The starting design is a nanobody of 112 residues, set against an antibiotic biosynthesis monooxygenase domain protein from Syntrophotalea.

Target sequence: MALTVVAKFVAKAGKEEELKKEFLERIEPTRAEPGCISYELHQDIDNPAIMVFLENWKSKEDLEKHLAMPYLQSLLGLVGDMCAEPPEIRMATKIA

Starting nanobody: EVQLVESGGGLVQAGGSLRLSCVASGILLIYGQMAWYRQPPGNERDWVATIWLSGMFSADSVKGRFTVSRDNAKNTLYLQMNSLEPEDTATYYCWDQNSDIWGQGTLVTVSS

In silico complex, binder last:
């Protein structure tokens, strides 16, 4: 079953560009994963600290493989240093 | 009815370890984002660590010392706390994002 992920990250003040750079480095490797349908990073129109991933995965298993990748594990390790609040992540299925 | 119940808090000396448990009823924990928060005496509730699927995120202050894990068969979230410091003294709460339900809290006191 295909899955949609919406993941919101809020950078600490002064860490916005650094966090964005870290996110951007993971775009191409993630899109190359066989299970990745789409992987798109967005930045809030008014607040550059707020960034949102819109992701589509072929299955939950493929998403779990993604979370196990070294480049993603290293990204998750940066969250405490770079984010002002815990990430908000929702997993959904397409219904329309 | 959805319920989260924390346990495992207590008094521990600095440098020690403690494992907190959060048992869920009325929901399955395996699909959602779950988190531990803590409220130090006289302070606001602070984020500690989050688990989502196989991924874990933690506050910088506990990175490398605290680990979140989940036992799906027991429908239980754990917080393993190592190398405890007096500054870790707080009431610890578990939170489930999907239901937006908080547990009652469990007190951890770290003595120097």
């Amino acid at each position: 079953m295909a899955l949609t992920v919406v993941a919101k990250f809020v950078a600490k003040a002064g860490k916005e560009e650094e966090l964005k750079k870290e996110f951007l480095e993971r775009i191409e490797p993630t899109r190359a994963e066989p299970g990745c349908i789409s992987y798109e990073l967005h930045q809030d129109i008014d607040n550059p600290a707020i960034m949102v991933f819109l992701e589509n995965w072929k299955s939950k298993e493929d998403l779990e493989k993604h979370l196990a990748m070294p480049y993603l594990q290293s990204l998750l390790g940066l969250v405490g240093d770079m984010c002002a609040e815990p990430p908000e992540i929702r997993m959904a299925t397409k219904i329309a | 009815e959805v319920q989260l119940v924390e346990s495992g808090g207590g008094l521990v000396q600095a440098g020690g370890s403690l494992r907190l448990s959060c048992v869920a009823s009325g929901i399955l924990l395996i699909y959602g984002q779950m988190a531990w928060y803590r409220q130090p005496p006289g302070n606001e509730r602070d984020w500690v660590a989050t688990i989502w699927l196989s991924g874990m995120f933690s506050a910088d202050s506990v990175k490398g010392r605290f680990t979140v894990s989940r036992d799906n068969a027991k429908n239980t979230l754990y917080l393993q706390m190592n190398s405890l410091e007096p500054e870790d003294t707080a009431t610890y709460y578990c939170w489930d994002q999907n239901s937006d339900i908080w547990g009652q809290g469990t007190l951890v006191t770290v003595s120097s």

All structures and binding outcomes here are computer predictions, not measurements. Residues are numbered sequentially along each chain, not by an antibody scheme.

The binder's CDR2 residues Trp52, Leu53 and Phe57 lie on a largely hydrophobic surface formed by the target's helices and strands. Gln33 in CDR1 and Gln97 in CDR3 hydrogen bond to the target backbone around Ile89. From the framework, Trp47 rests on target Pro86, Lys63 bonds to the backbone of target Gly77, and Asp60 lies against target Gly80 and the like-charged Asp81.

## Arginine at 58

What happens with arginine in place of Ser58, a binder CDR2 residue whose backbone hydrogen bonds to that of target Gly80? The mutation is predicted to be harmless but brings no gain, so serine stays. The bond persists, as one might expect of a contact that uses no side-chain atoms.

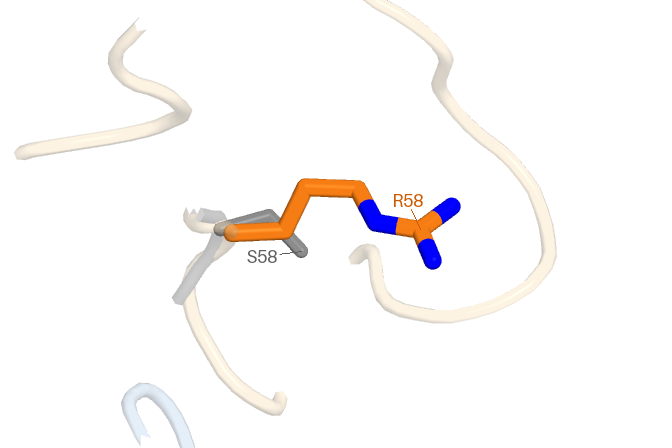
Arginine in place of Ser58, with the old side chain gray and the new one orange; target residues, blue in close-ups, are too distant to appear here. Here and below, any dashes link polar atoms that lie close in one sampled model; the text follows the consensus of the predictions, so the two can differ.

## Threonine at 53

Leu53 in CDR2 nestles against target Leu63, Glu64, Leu67 and Met91. How does threonine in place of Leu53 fare? The calculation strongly disfavors it, and it is dropped. No reliable binding pose emerges, probably because the shorter, more polar threonine cannot cover this mostly nonpolar patch.

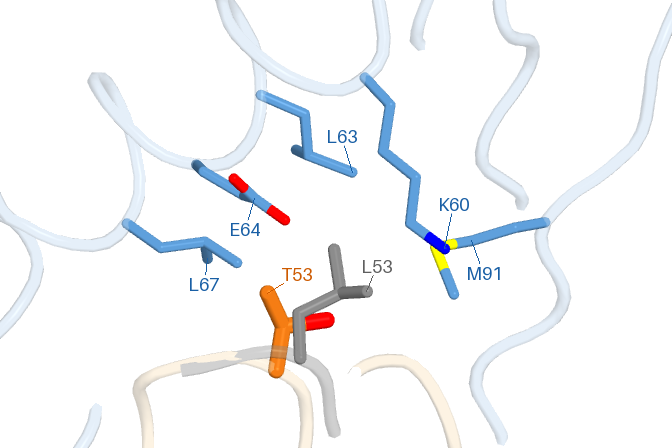
Threonine in place of Leu53, near target Leu63, Glu64, Leu67 and Met91.

## Methionine at 57

What about methionine in place of Phe57, the CDR2 ring that contacts target Leu76, Val79, Pro87 and Ile89? This is predicted to be very harmful, so phenylalanine remains. The variant cannot be placed on the target with confidence. Methionine is hydrophobic too, which suggests that the ring's size and rigid shape matter.

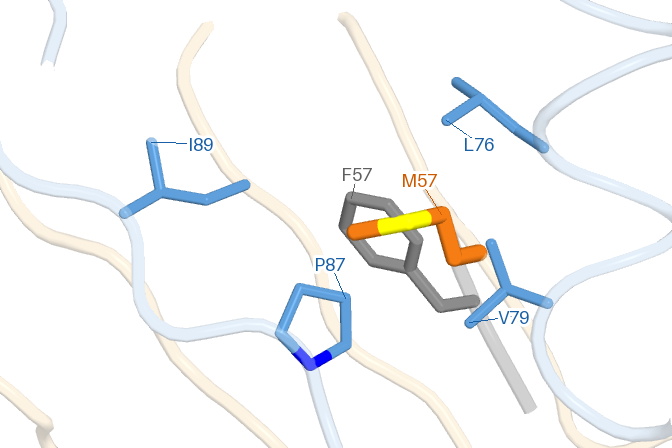
Methionine in place of Phe57, among target Leu76, Val79, Pro87 and Ile89.

## Aspartate at 55

Gly55 in CDR2 only grazes target Leu67 and Leu76. What does aspartate in place of Gly55 do? It is heavily disfavored by the calculation and set aside. The binder's placement becomes uncertain, plausibly because a carboxylate beside leucines loses water without finding a polar partner.

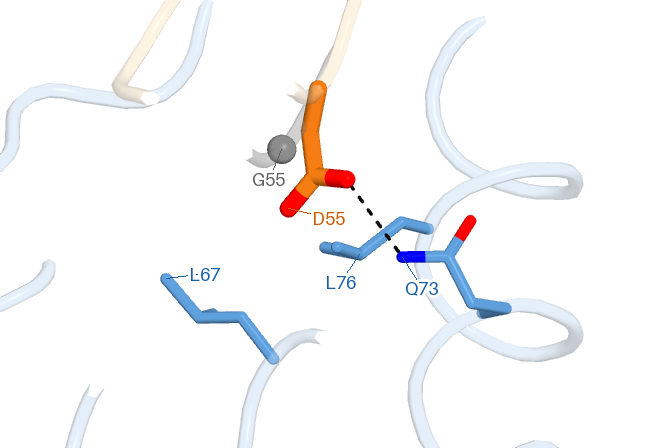
Aspartate in place of Gly55, near target Leu67, Gln73 and Leu76.

## Phenylalanine at 58

How does the binder respond to phenylalanine in place of Ser58, which meets target Gly80 backbone to backbone? The calculation is indifferent, and the starting design is still the best design so far. The same bond survives, as it does with arginine, so this side chain seems to matter little.

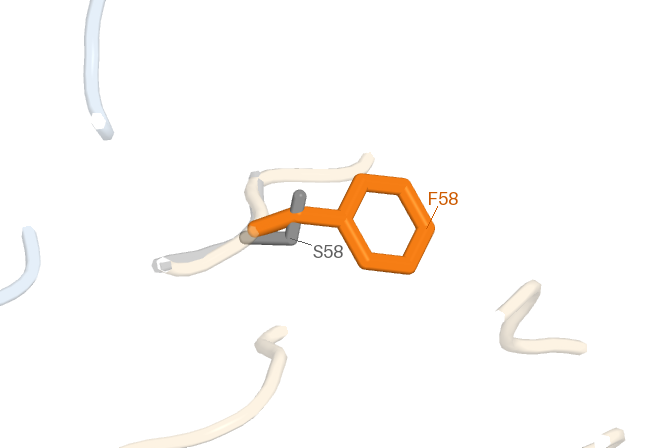
Phenylalanine in place of Ser58, with no target residue near enough to show.

## Leucine at 31

Tyr31 in CDR1 leans on target Lys60. What follows from leucine in place of Tyr31? The swap is predicted to be harmless, though without benefit, and is not kept. Leucine gives up the lysine and just brushes target Met91, implying that the tyrosine's contact contributes little.

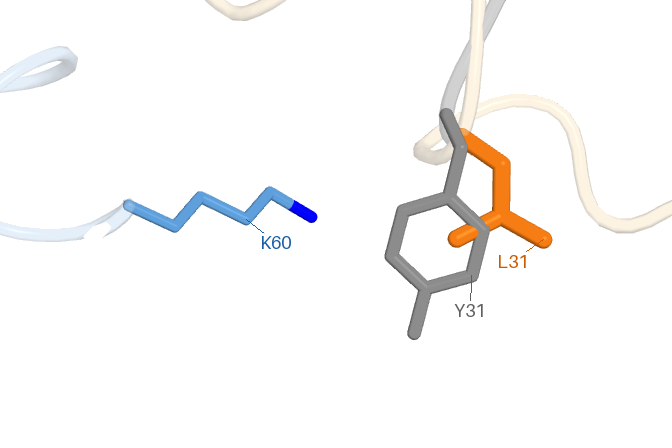
Leucine in place of Tyr31, beside target Lys60.

## Serine at 53

What is the effect of serine in place of Leu53, on the patch made by target Leu63, Glu64, Leu67 and Met91? It is predicted to be very harmful, and leucine stays. As with threonine, no dependable pose is found, and both results point to a need for nonpolar bulk here.

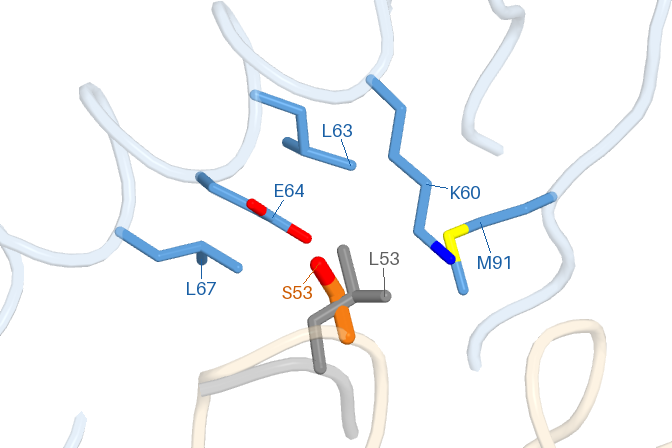
Serine in place of Leu53, near target Leu63, Glu64, Leu67 and Met91.

## Tryptophan at 33

Gln33 in CDR1 hydrogen bonds to the backbone of target Pro87 and Ile89. What comes of tryptophan in place of Gln33? The variant is strongly disfavored by the calculation and discarded. It has no convincing pose, perhaps because the large indole finds no room against the target strand.

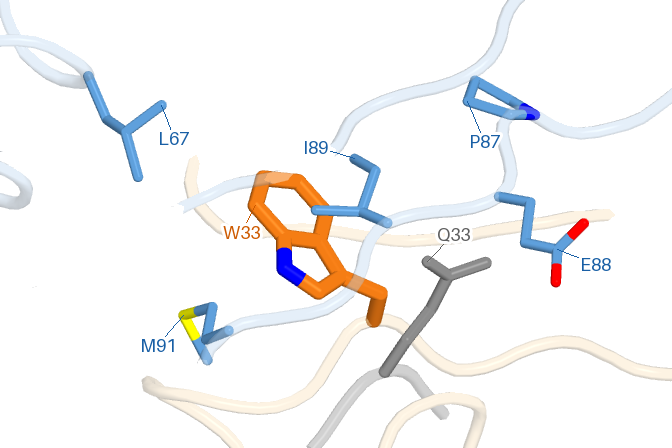
Tryptophan in place of Gln33, near target Pro87, Glu88, Ile89 and Met91.

## Glycine at 33

And glycine in place of Gln33, removing the side chain that bonds to target Pro87 and Ile89? This mutation is predicted to be helpful and gives a new best design so far.

Gly33 makes no lasting target contact, but binder Trp52 gains a hydrogen bond to the backbone of target Ile89, and binder Asn98 gains one to target Arg90. The freed space may let these residues settle against the strand, which would also fit the result with bulky tryptophan. A residue can make hydrogen bonds and still not be the best choice.

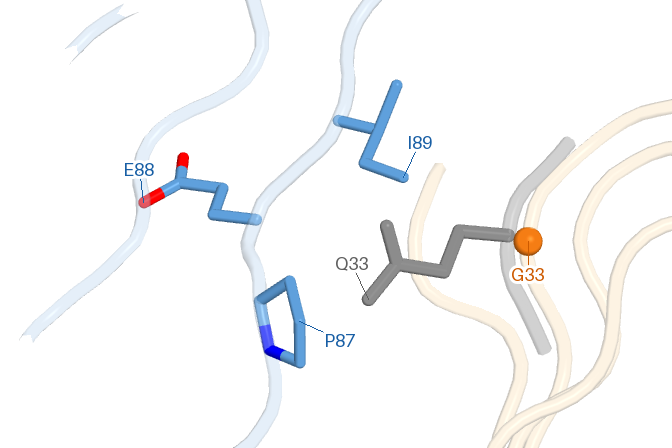
Glycine in place of Gln33, beside target Pro87, Glu88 and Ile89.

## Leucine at 97

Gln97 in CDR3 bonds to the backbone of target Ile89 and rests against target Arg90. With Gly33 carried forward, how does leucine in place of Gln97 do? The calculation disfavors it sharply, so glutamine stays. No trustworthy pose results, and the likely cause is that leucine has no amide to pair with the backbone.

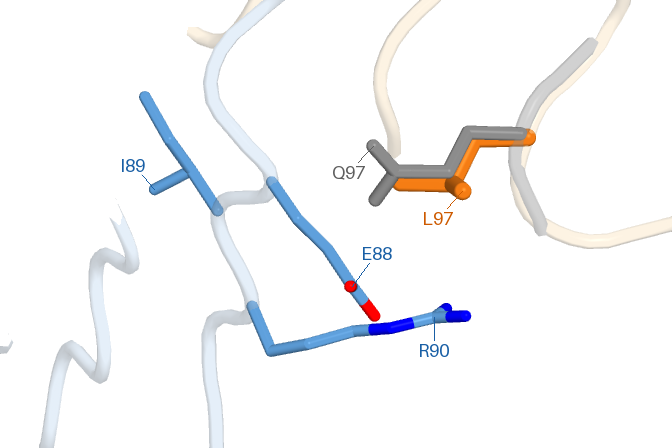
Leucine in place of Gln97, laid onto the earlier design's pose beside target Glu88, Ile89 and Arg90.

## Glutamate at 31

Binder Tyr31 now makes only faint contact with target Lys60. What does glutamate in place of Tyr31 bring? It is favored by the calculation and joins Gly33 in the best design so far. Glu31 forms a salt bridge with that lysine, an attraction neither tyrosine nor leucine can offer and a likely source of the gain.

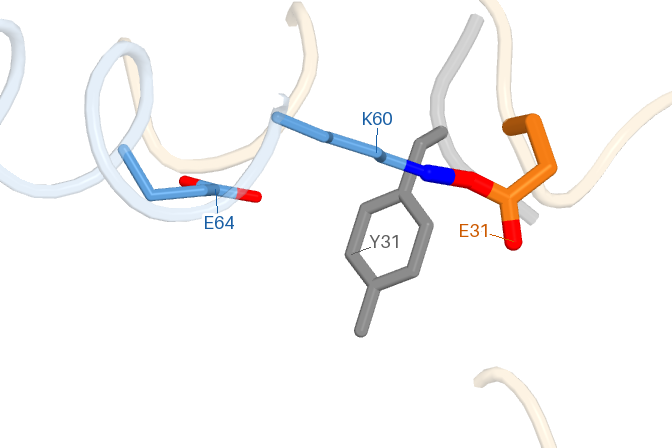
Glutamate in place of Tyr31, near target Lys60 and Glu64.

## Leucine at 97, with Glu31

Binder Gln97 still bonds to target Ile89 and touches target Arg90. How does leucine in place of Gln97 fare in this setting? Again it is predicted to be very harmful and is dropped. Leucine scarcely reaches either residue. Binder Trp52 also loses its bond to target Ile89, and binder Ser54 its bonds to target Glu64, suggesting that the glutamine helps seat CDR2.

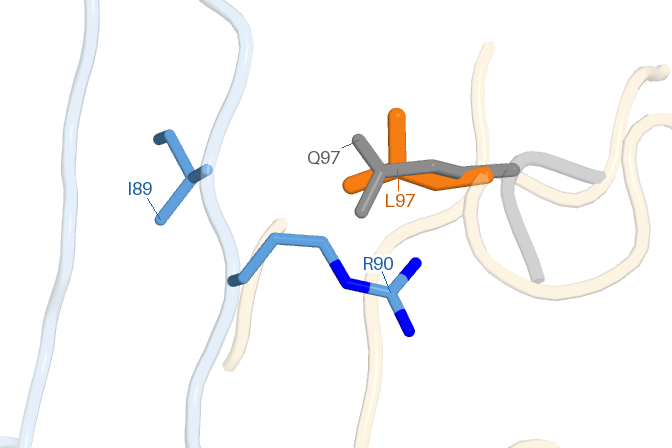
Leucine in place of Gln97, beside target Ile89 and Arg90.

## Alanine at 55

What happens with alanine in place of Gly55, where CDR2 skims target Leu67 and Leu76? The calculation favors this variant, and the best design so far now carries Glu31, Gly33 and Ala55.

Alanine settles against target Leu67, while binder Ser54 loses its backbone bond to target Glu64 and binder Lys63 its packing against target Gly77. A small methyl group apparently suits these leucines as a charged aspartate does not, enough to outweigh the losses.

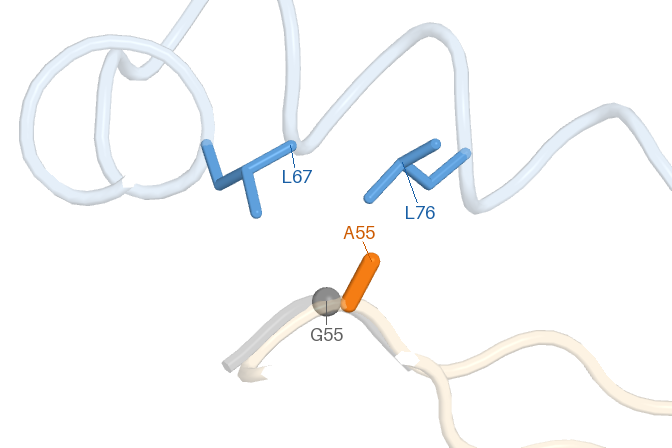
Alanine in place of Gly55, beside target Leu67 and Leu76.

## Leucine at 97, with Ala55

With Ala55 present, what is the result of leucine in place of Gln97, the partner of target Ile89 and Arg90? It is strongly disfavored by the calculation, and glutamine is retained. Leucine does lie against Arg90 this time, but it cannot make glutamine's bond to Ile89, and binder Trp52 loses its own bond there. Packing alone seems a poor substitute.

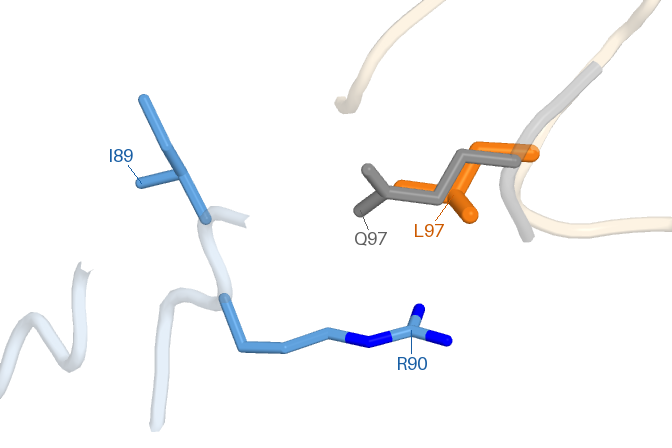
Leucine in place of Gln97, with target Ile89 and Arg90.

## Phenylalanine at 52

Trp52 in CDR2 spans target Val5, Leu63, Leu67, Ile89 and Met91, and bonds to the Ile89 backbone. What about phenylalanine in place of Trp52? The mutation is predicted to be harmful and is not adopted. The smaller ring reaches only Ile89 and Met91 and lacks the indole NH, so lost coverage and the lost bond probably both contribute.

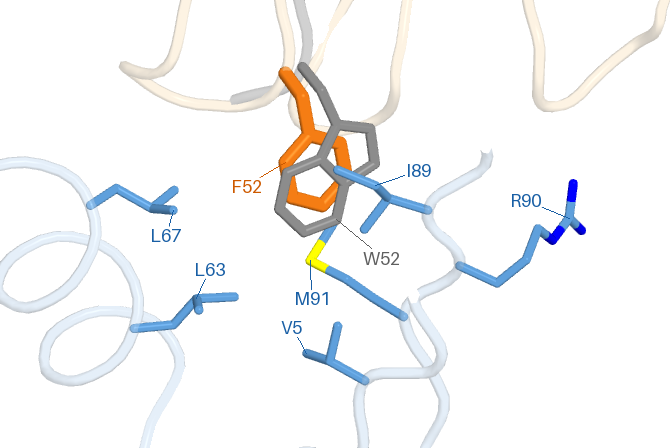
Phenylalanine in place of Trp52, among target Val5, Leu63, Leu67, Ile89 and Met91.

## Tyrosine at 31

In the best design so far, Glu31 is only in marginal contact with target Lys60. What does restoring tyrosine in place of Glu31 do? The calculation disfavors the reversal, so glutamate stays. Tyrosine lightly brushes target Lys60 and Met91. These contacts do not explain the difference, although glutamate's charge may attract the lysine even without a steady salt bridge.

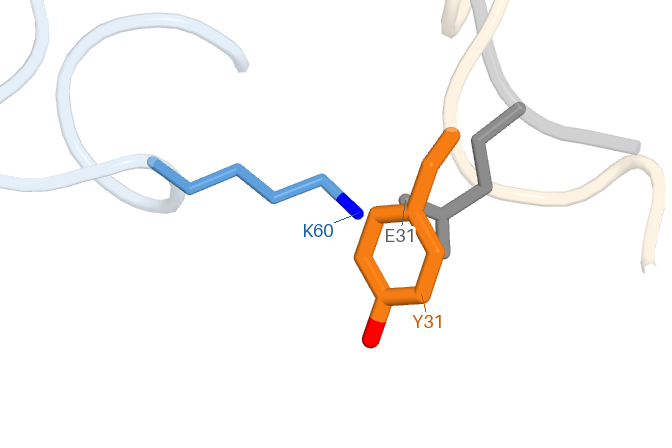
Tyrosine in place of Glu31, beside target Lys60.

## Lysine at 28

Leu28 in CDR1 has no persistent contact with the target. How does lysine in place of Leu28 turn out? It is predicted to be harmless, with no advantage, and is not carried forward. Lysine finds no steady partner either, which may be why little changes, even though binder Ser58 regains its backbone bond with target Gly80.

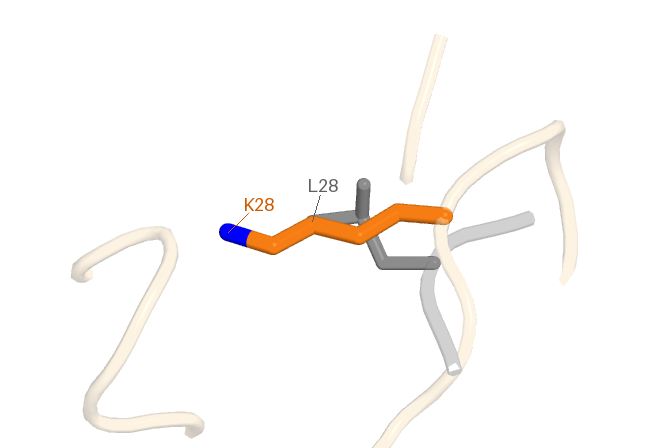
Lysine in place of Leu28, with no target residue near enough to show.

## Isoleucine at 54

Ser54 in CDR2 hydrogen bonds to target Glu64. What results from isoleucine in place of Ser54? The variant is neither favored nor disfavored, so serine remains. Isoleucine exchanges the bond for packing against target Leu67 and Ala68, apparently an even trade.

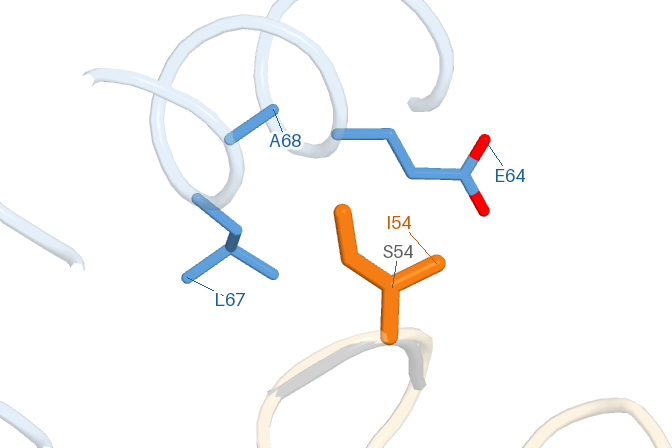
Isoleucine in place of Ser54, near target Glu64, Leu67 and Ala68.

## Aspartate at 57

What does the binder make of aspartate in place of Phe57, whose ring sits among target Leu76, Val79, Pro87 and Ile89? The mutation is predicted to be very harmful and is rejected. No reliable pose remains, presumably because the ring is gone, as with methionine, and a charge now faces a nonpolar surface.

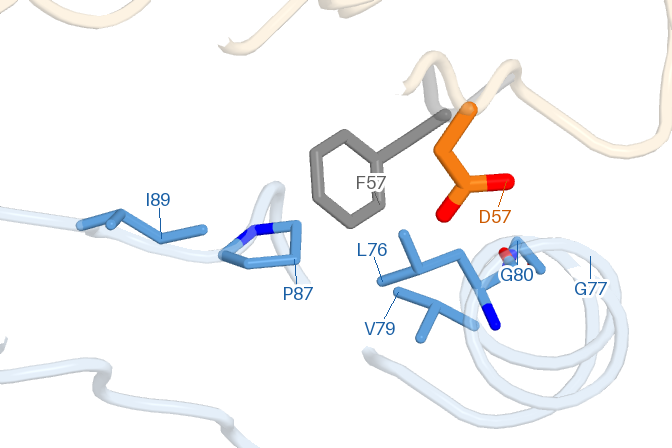
Aspartate in place of Phe57, among target Leu76, Val79, Pro87 and Ile89.

## What this target wants

The best design overall has glutamate in place of Tyr31, glycine in place of Gln33 and alanine in place of Gly55. The calculation strongly favors it over the start, and its interface is predicted with confidence.

Final nanobody: EVQLVESGGGLVQAGGSLRLSCVASGILLIEGGMAWYRQPPGNERDWVATIWLSAMFSADSVKGRFTVSRDNAKNTLYLQMNSLEPEDTATYYCWDQNSDIWGQGTLVTVSS

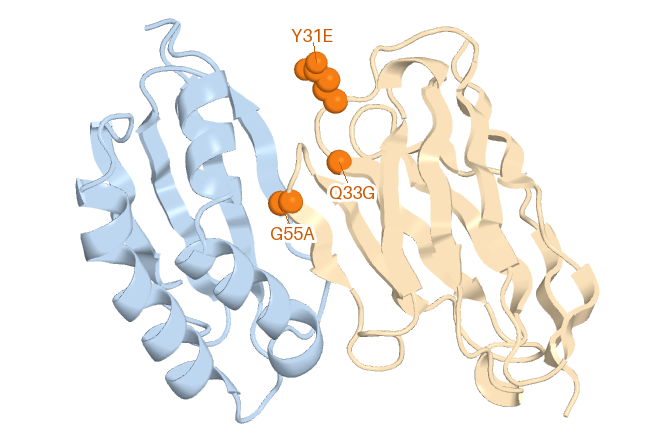
The final complex, with the target pale blue, the binder pale orange and the side chains that differ from the start as orange spheres.

The predictions favor a hydrophobic CDR2 core: tryptophan at 52 reaching from the target's helices to its strands, leucine at 53 against target Leu63, Leu67 and Met91, and phenylalanine at 57 against target Leu76, Val79, Pro87 and Ile89. They also favor hydrogen bonds from binder Trp52 and Gln97 to the backbone of target Ile89.

Around that core, the calculation prefers glycine at binder position 33, a small nonpolar alanine at 55, and glutamate at 31 near target Lys60. Binder positions 28, 54 and 58 tolerate the replacements tried, without gain. The changes to avoid, according to the predictions, are small polar residues at 53, aspartate at 55, loss of the ring at 57, a smaller ring at 52, tryptophan's bulk at 33, and leucine instead of the hydrogen-bonding glutamine at 97.